Biochemist: The target is a bacterial DUF503 domain-containing protein.

Target sequence: MVVGVCRVILNINEAFSLKEKRQVVKSIVERVKSRFNASVAEVGFNDKWKNAIIGISCVSNEAGHTDSMMANIVNFIENDGRVELVDYSTENIYVD

Starting antibody Fv: VH: EVTLKESGPALVKPTQTLTLTCTFSGFSLSTSRVRVGWIRQPPGKALEWLANIDSKDVKFYNPSLKNRLTISKDTSKNQVVLTMTNMDPVDTATYYCARIYRVIMDVWGQGTMVTVSS VL: DIQMTQSPSSLSASVGDRVTITCLASEDIYNNLAWYQQKPGKAPKLLIYAADKLQSGVPSRFSGSGSGTDYTLTISSLQPEDFATYYCQQTILVARTFGGGTKVEIK

The predicted pose of the binder on its target:
């Protein structure tokens, strides 16, 4: 069993309040959850109005499937014009 | 100014391996917002995506060609290299490299024509 | 994967005509669509991104519209330099796919 994990670091380019930032981040999280079979949440910079960290995980029998899923989710988030991708990292955790 | 240029052989025989180099300037593969991709176009036909590579060495291949493609980079030389094995006449095409910025292929190289024949 | 079906495959029009090209995706792409112009012997040039955003330096006679699976490129008044082949592309997946192209010929 493979658990894919991904951490995505975002700037919210046009947020000028914490309320605006949280609305953008919530929208992105809901859109990813509705499109992909993955767990998604804001996991860092929760009190920063221009930054967010989004955590993502999925499970599969194959690392190739989790890698593909994460690449497509990152691409999906990057398509959102309200944010700028600063960095991301992925890891596969093998669970027997 | 952002530019990309493809280089490699114009003629390849069937079964041989094609190696193409994309040399770029005006940007670096040191940031996570930028990728370099390879696209081909057979004469008179549609564009087909081949592979991408990013600053973290994350590689993604067209599933229909996955076993034939290898992509790599040399960040210090501003180069991306595509290798395609077991070439066949149907692989005759113009091969492009392009910068992918914020998911958009915003700058393309001029392309290089590769003919596969005996 | 996501198939992109483009129509028509070719058309002929006169200078000054309004030209419309359509692109259908096999599933919802949430406006993650680009349009390219390609002249003979040249690399594709980005015209439109995010379905309706005009790339810098592209004339305002080009516009994009649509949502869901149905997208349209419009040239409001065809010029002699617009004689080219046009391609749509979905950008929602890393594995990009293109439409089959539309060749625009001047009568």
């Amino acid at each position: 069993m493979v658990v894919g994990v991904c951490r995505v670091i975002l700037n919210i380019n046009e947020a000028f309040s914490l309320k605006e930032k949280r609305q953008v981040v919530k929208s992105i999280v809901e859109r990813v959850k509705s499109r992909f079979n993955a767990s998604v949440a804001e996991v860092g910079f929760n009190d920063k109005w221009k930054n967010a960290i989004i955590g993502i995980s999925c499970v599969s029998n194959e690392a190739g499937h989790t890698d593909s899923m994460m690449a497509n989710i990152v691409n999906f988030i990057e398509n959102d014009g309200r944010v700028e991708l600063v960095d991301y990292s992925t890891e596969n955790i093998y669970v027997d | 100014e952002v530019t990309l240029k493809e280089s490699g052989p114009a003629l390849v025989k069937p079964t041989q391996t094609l190696t193409l180099t994309c040399t770029f300037s005006g940007f670096s593969l040191s940031t996570s917002r930028v990728r370099v991709g390879w696209i081909r176009q057979p004469p008179g036909k549609a564009l087909e995506w081949l592979a991408n590579i990013d600053s973290k060495d994350v590689k993604f291949y067209n599933p229909s060609l996955k076993n034939r493609l290898t992509i790599s980079k040399d960040t210090s030389k501003n180069q991306v290299v595509l290798t395609m094995t077991n070439m066949d006449p149907v692989d005759t095409a113009t091969y492009y490299c392009a910068r992918i910025y914020r998911v958009i292929m915003d700058v393309w190289g001029q392309g290089t024509m590769v003919t596969v024949s005996s | 994967d996501i198939q992109m079906t483009q129509s028509p495959s070719s058309l002929s029009a006169s200078v000054g005509d309004r030209v419309t090209i359509t692109c259908l995706a096999s599933e919802d792409i949430y406006n993650n669509l680009a349009w390219y112009q390609q002249k003979p012997g040249k690399a594709p040039k980005l015209l439109i991104y995010a379905a309706d955003k005009l790339q810098s330096g592209v004339p305002s006679r080009f516009s994009g519209s649509g949502s869901g699976t149905d997208y349209t490129l419009t040239i409001s008044s065809l010029q002699p330099e617009d004689f080219a082949t046009y391609y749509c592309q979905q950008t929602i997946l890393v594995a990009r796919t293109f439409g089959g192209g539309t060749k625009v010929e001047i009568k």

Structural biologist: All structures here are predicted, and every binding outcome is inferred from them rather than measured.

Biochemist: Numbering sequentially along each chain, light (LC) and heavy (HC), the first step puts phenylalanine in place of LC Tyr30, in CDR-L1. What happens?

Structural biologist: Predicted affinity is about the same. Tyrosine only grazes target Arg35, and phenylalanine brushes target Arg31 and Arg35, so the hydroxyl seems to add little. The start remains the running best.

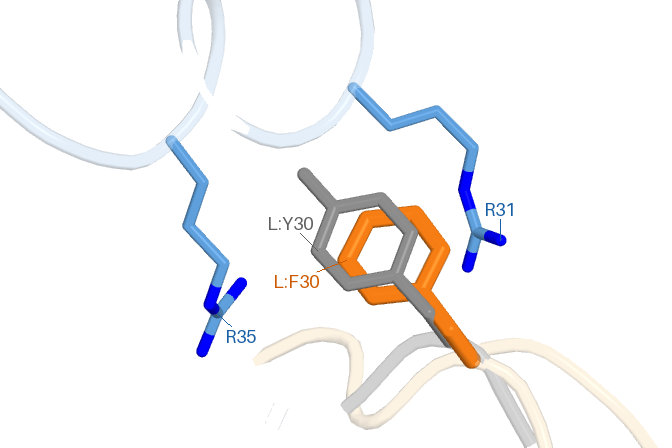
Phenylalanine (orange) in place of LC Tyr30 (gray), with target Arg31 and Arg35 in blue. In every panel, a dashed line is a polar contact in that particular model; the text follows the consensus of the predictions, so the two can differ.

Biochemist: What about phenylalanine in place of HC Asp54, in CDR-H2?

Structural biologist: Predicted affinity decreases. Aspartate hydrogen-bonds to target Tyr88, while the variant cannot be placed reliably. Losing the carboxylate may matter, and aspartate stays.

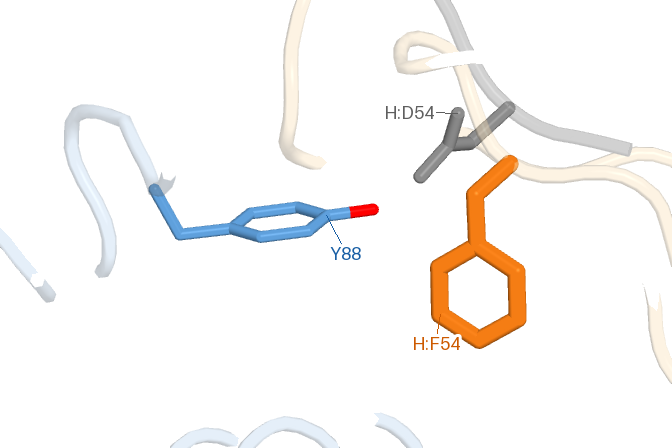
Phenylalanine in place of HC Asp54, with target Tyr88.

Biochemist: And aspartate in place of HC Arg33, in CDR-H1?

Structural biologist: There is little change in predicted affinity. Arginine lies against target Glu84 and Leu85, forming a salt bridge with the glutamate, whereas aspartate hardly reaches target Glu78. HC Arg102 takes up the bridge to Glu84, which may compensate. The running best keeps Arg33.

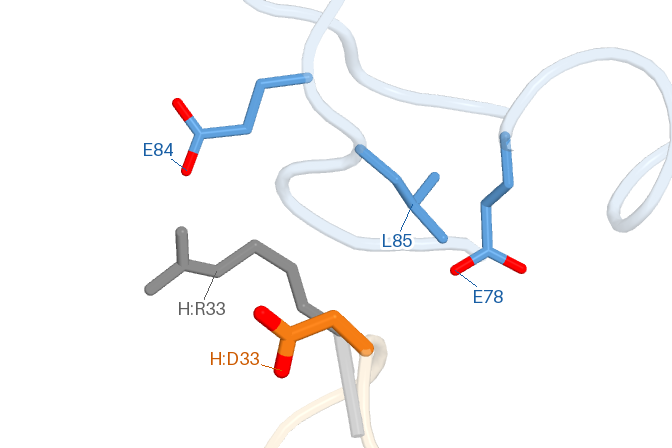
Aspartate in place of HC Arg33, with target Glu78, Glu84 and Leu85.

Biochemist: How does leucine in place of LC Ile92, in CDR-L3, fare?

Structural biologist: Predicted affinity increases, making this the running best. Both residues rest against target Phe76 and hydrogen-bond through their backbone to target Asn75, so the contacts don't explain the gain. Leucine branches farther from the backbone and may fit the ring more comfortably.

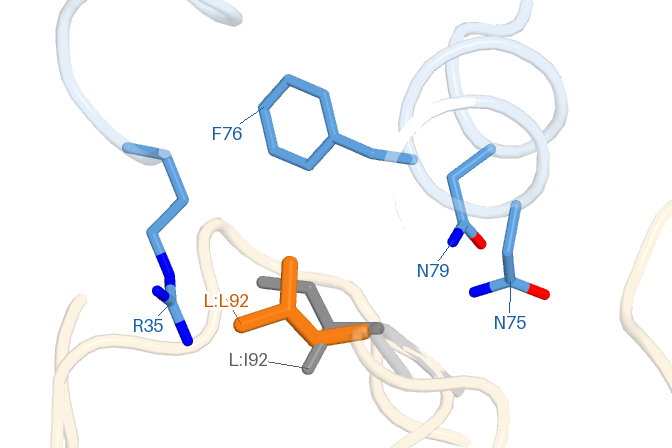
Leucine in place of LC Ile92, with target Arg35, Asn75, Phe76 and Asn79.

Biochemist: What does lysine in place of HC Ser32, in CDR-H1, do?

Structural biologist: It leaves predicted affinity level and is not kept. Serine's hydrogen bond to the backbone of target Val86 gives way to packing and a salt bridge with target Asp87, apparently an even trade.

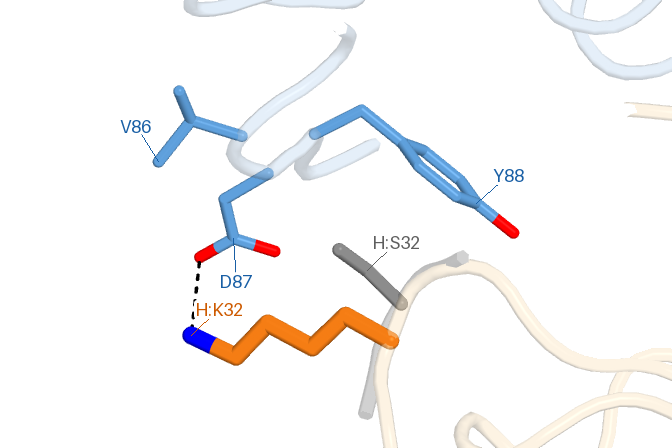
Lysine in place of HC Ser32, with target Val86, Asp87 and Tyr88.

Biochemist: The next step puts leucine in place of LC Asn32, in CDR-L1. What follows?

Structural biologist: An increase in predicted affinity. Asparagine sits against target Asn79, and leucine reaches target Phe76 as well, plausibly extending the nonpolar cover of that ring. It joins LC Leu92 in the running best.

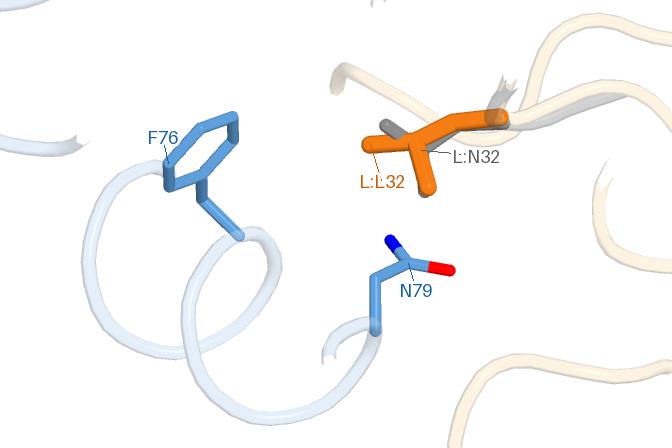
Leucine in place of LC Asn32, with target Phe76 and Asn79.

Biochemist: And lysine in place of LC Arg96, in CDR-L3?

Structural biologist: Predicted affinity decreases sharply, so the substitution is dropped. Arginine hydrogen-bonds to target Asn75, but the lysine variant has no dependable pose to explain the loss. Keeping a positive charge is evidently not enough.

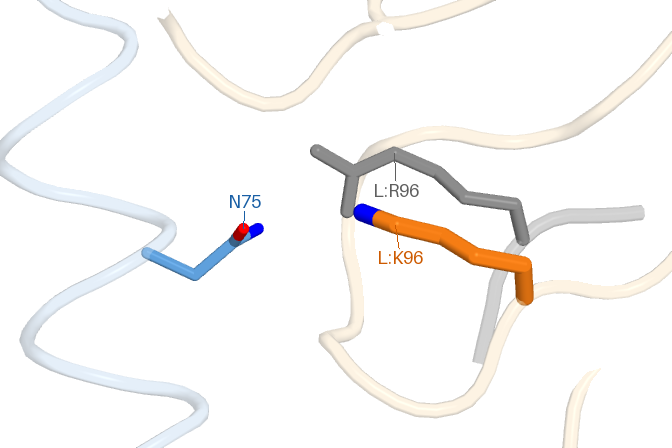
Lysine in place of LC Arg96, with target Asn75.

Biochemist: What happens with asparagine in place of LC Leu92?

Structural biologist: Here predicted affinity decreases. Asparagine keeps the backbone bond to target Asn75 and adds a hydrogen bond to target Arg35, but gives up the packing against target Phe76. LC Leu32 also leaves that ring, LC Glu27 loses its salt bridge to target Arg35, and LC Thr91 loses its backbone bond to target Asn79. The site seems to prefer a hydrophobic side chain, and leucine stays.

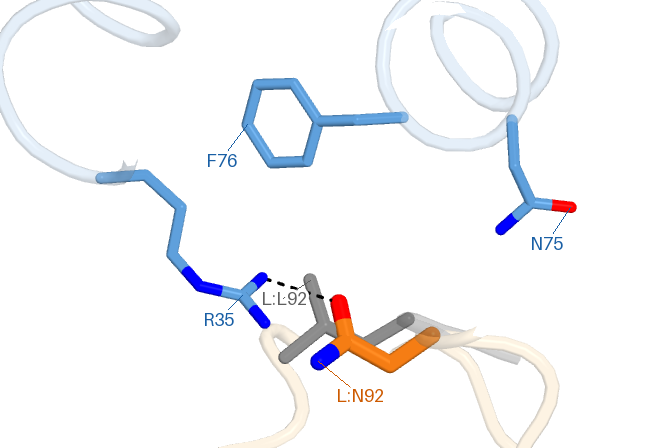
Asparagine in place of LC Leu92, with target Arg35, Asn75 and Phe76.

Biochemist: How about serine in place of HC Arg35, in CDR-H1?

Structural biologist: That brings a large decrease in predicted affinity. Arginine forms a salt bridge with target Glu78, while the short, neutral serine makes no lasting contact with the target. The lost pairing probably contributes, and arginine is retained.

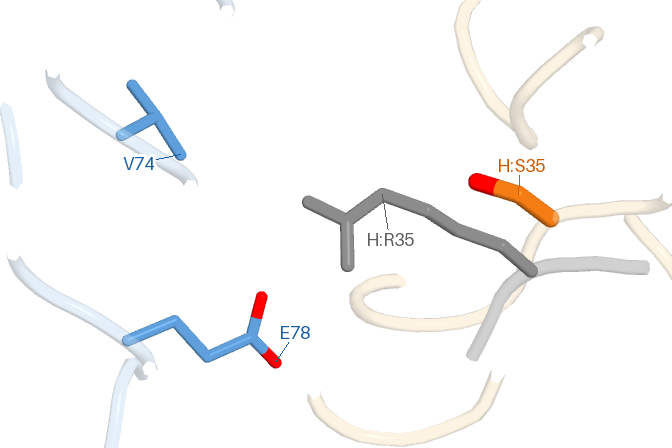
Serine in place of HC Arg35, with target Val74 and Glu78.

Biochemist: And lysine in place of that same HC Arg35?

Structural biologist: Predicted affinity decreases, though less than with serine. Lysine still bridges to target Glu78, so charge seems to supply only part of what is needed. Arginine, which stays, may offer better reach or hydrogen-bond geometry through its broad guanidinium group.

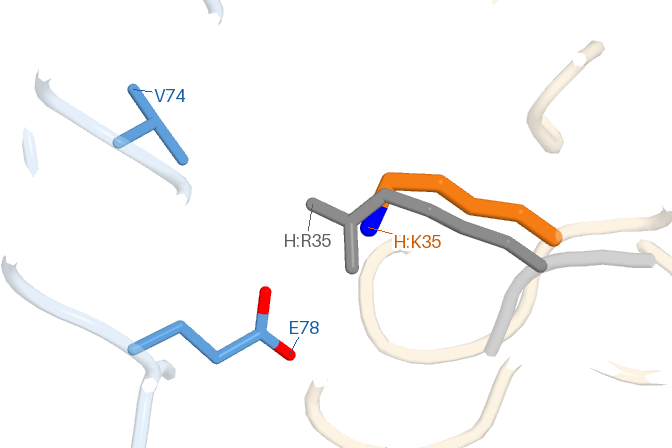
Lysine in place of HC Arg35, with target Val74 and Glu78.

Biochemist: What comes of tyrosine in place of LC Thr91, in CDR-L3?

Structural biologist: A decrease in predicted affinity, so threonine remains. Backbone bonds to target Asn75 and Asn79 persist, but threonine's additional hydrogen bond to Asn79 is replaced by packing. A ring against that polar amide may be a poor exchange for the bond.

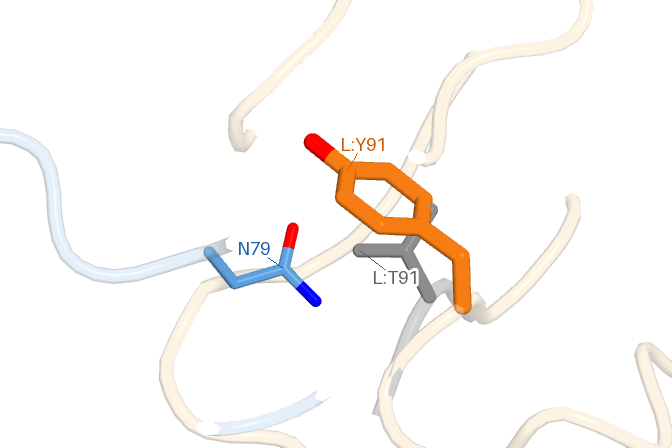
Tyrosine in place of LC Thr91, with target Asn79.

Biochemist: Back in CDR-H2, what about asparagine in place of HC Asp54?

Structural biologist: Predicted affinity decreases greatly. Where aspartate bonds to target Tyr88, the variant has no trustworthy pose, leaving the cause uncertain. Since both a similarly sized amide and a bulky ring do worse, the negative charge may be what counts. Aspartate is kept.

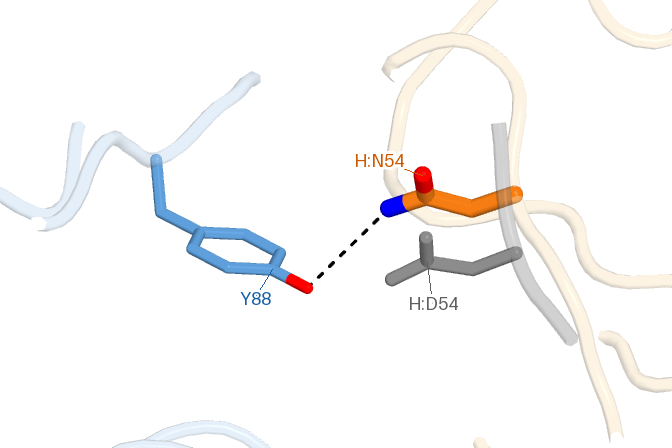
Asparagine in place of HC Asp54, with target Tyr88.

Biochemist: And glycine in place of LC Arg96?

Structural biologist: Predicted affinity increases, and glycine enters the running best. The hydrogen bond to target Asn75 disappears, and glycine has no stable target contact of its own. Elsewhere, target Glu78 trades its salt bridge with HC Arg35 for bridges with HC Arg33 and HC Arg102, while HC Val103 comes away from target Asn75 and Glu78. Removing the long side chain may let the interface resettle in a way lysine would not.

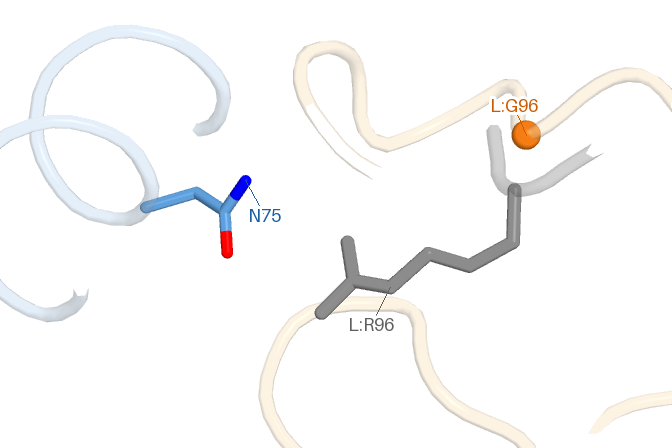
Glycine in place of LC Arg96, with target Asn75.

Biochemist: How does histidine in place of LC Thr91 compare?

Structural biologist: Predicted affinity holds steady, and threonine stays. In this running best, threonine makes only the backbone bond to target Asn75, which histidine preserves. Unlike in the tyrosine step, there is no bond to target Asn79 to lose, perhaps explaining the tolerance.

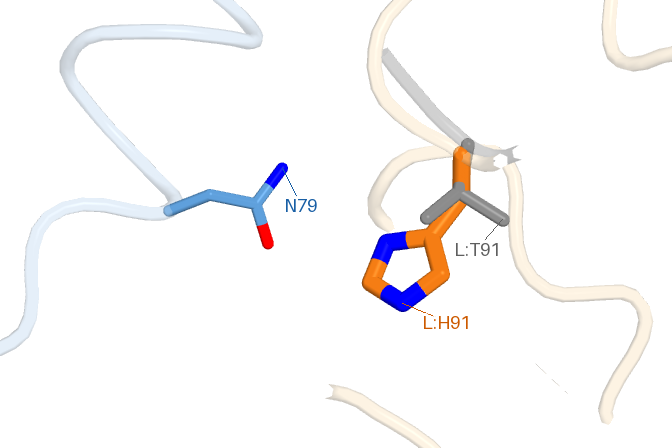
Histidine in place of LC Thr91, with target Asn79.

Biochemist: What about alanine in place of HC Ser32?

Structural biologist: Predicted affinity is essentially unchanged. Serine no longer holds a consistent target contact and alanine makes none, so the hydroxyl appears dispensable. The substitution is not carried forward.

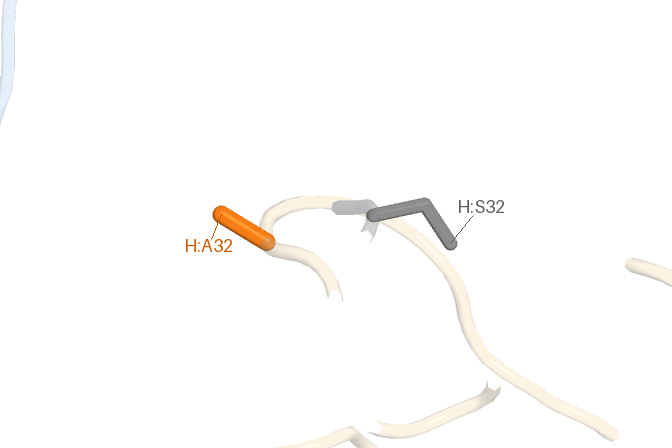
Alanine in place of HC Ser32, with the old binder laid onto the new pose and no target residue near enough to draw.

Biochemist: And glutamate in place of HC Arg102, in CDR-H3?

Structural biologist: Predicted affinity decreases steeply. Arginine lies against target Glu78 and Asn79 and pairs with the former's charge. Glutamate instead sets a negative charge beside Glu78, probably turning attraction into repulsion. HC Val103 regains contact with target Asn75, but HC Arg33 loses its packing against target Leu85. Arginine stays.

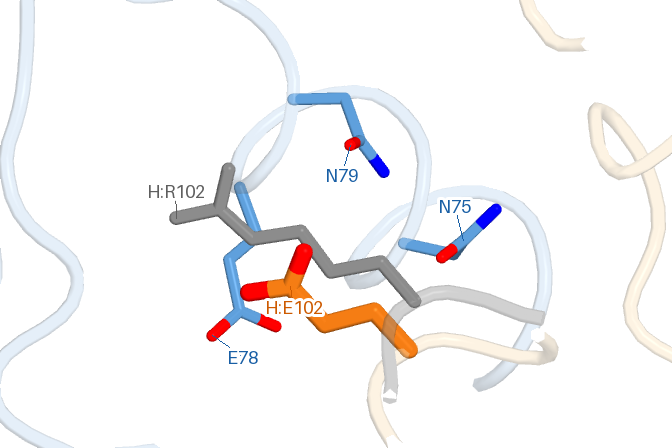
Glutamate in place of HC Arg102, with target Asn75, Glu78 and Asn79.

Biochemist: What does arginine in place of HC Phe60, in CDR-H2, do?

Structural biologist: It causes a large decrease in predicted affinity and is not kept. Phenylalanine lies along a target helix at Asp67, Ser68 and Ala71. The variant adopts a different pose, with arginine touching and hydrogen-bonding to target Asn13 and bridging to target Glu84. Those contacts apparently cannot replace the ring's fit against the helix.

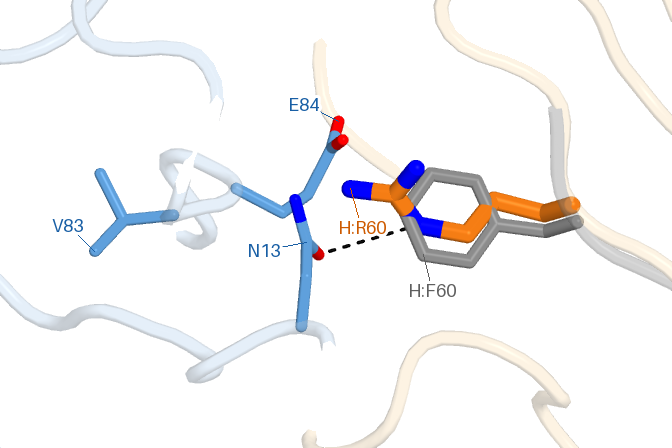
Arginine in place of HC Phe60, with the old binder laid onto the new pose and target Asn13, Val83 and Glu84 drawn.

Biochemist: Which design ranks best overall?

Structural biologist: The one carrying LC Leu32, Leu92 and Gly96. Its predicted affinity is far higher than the start's, and its interface is modelled with moderate confidence.

Its sequence: VH: EVTLKESGPALVKPTQTLTLTCTFSGFSLSTSRVRVGWIRQPPGKALEWLANIDSKDVKFYNPSLKNRLTISKDTSKNQVVLTMTNMDPVDTATYYCARIYRVIMDVWGQGTMVTVSS VL: DIQMTQSPSSLSASVGDRVTITCLASEDIYNLLAWYQQKPGKAPKLLIYAADKLQSGVPSRFSGSGSGTDYTLTISSLQPEDFATYYCQQTLLVAGTFGGGTKVEIK

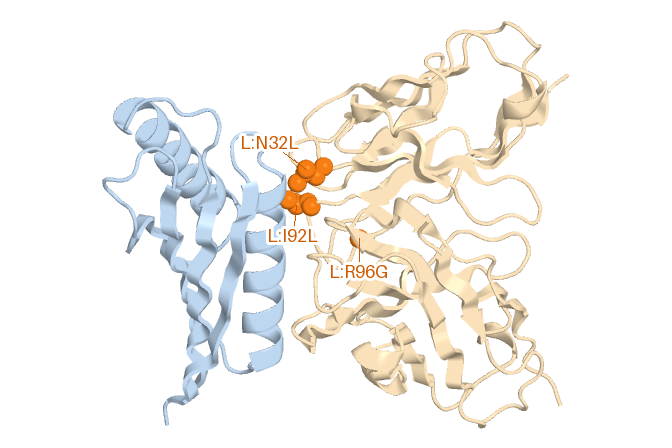
The whole final complex, with the target pale blue, the binder pale orange and the side chains that differ from the start as orange spheres.

Biochemist: So what does this target want from a binder?

Structural biologist: The predictions favor hydrophobic side chains around target Phe76, with leucine at LC 32 and 92, and phenylalanine at HC 60 against the helix. CDR-L3 adds backbone hydrogen bonds, from LC Thr91 and Leu92 to target Asn75 and from LC Val94 to target Asn72. At LC 96, glycine does better than arginine or lysine.

They also favor positive charge facing target Glu78, especially arginine at HC 102. HC Arg33 shares that contact, although it was replaceable before LC Gly96 came in. Arginine at HC 35 and aspartate at HC 54 are preferred in that earlier setting too, but neither is a steady contact in the final interface. HC 32 and LC 30 tolerate the substitutions tried.

The predictions argue against negative charge at HC 102, asparagine at LC 92, arginine at HC 60, and tyrosine at LC 91 where it costs a hydrogen bond. They also warn that apparently mild swaps, such as lysine for arginine or asparagine for aspartate, can be costly.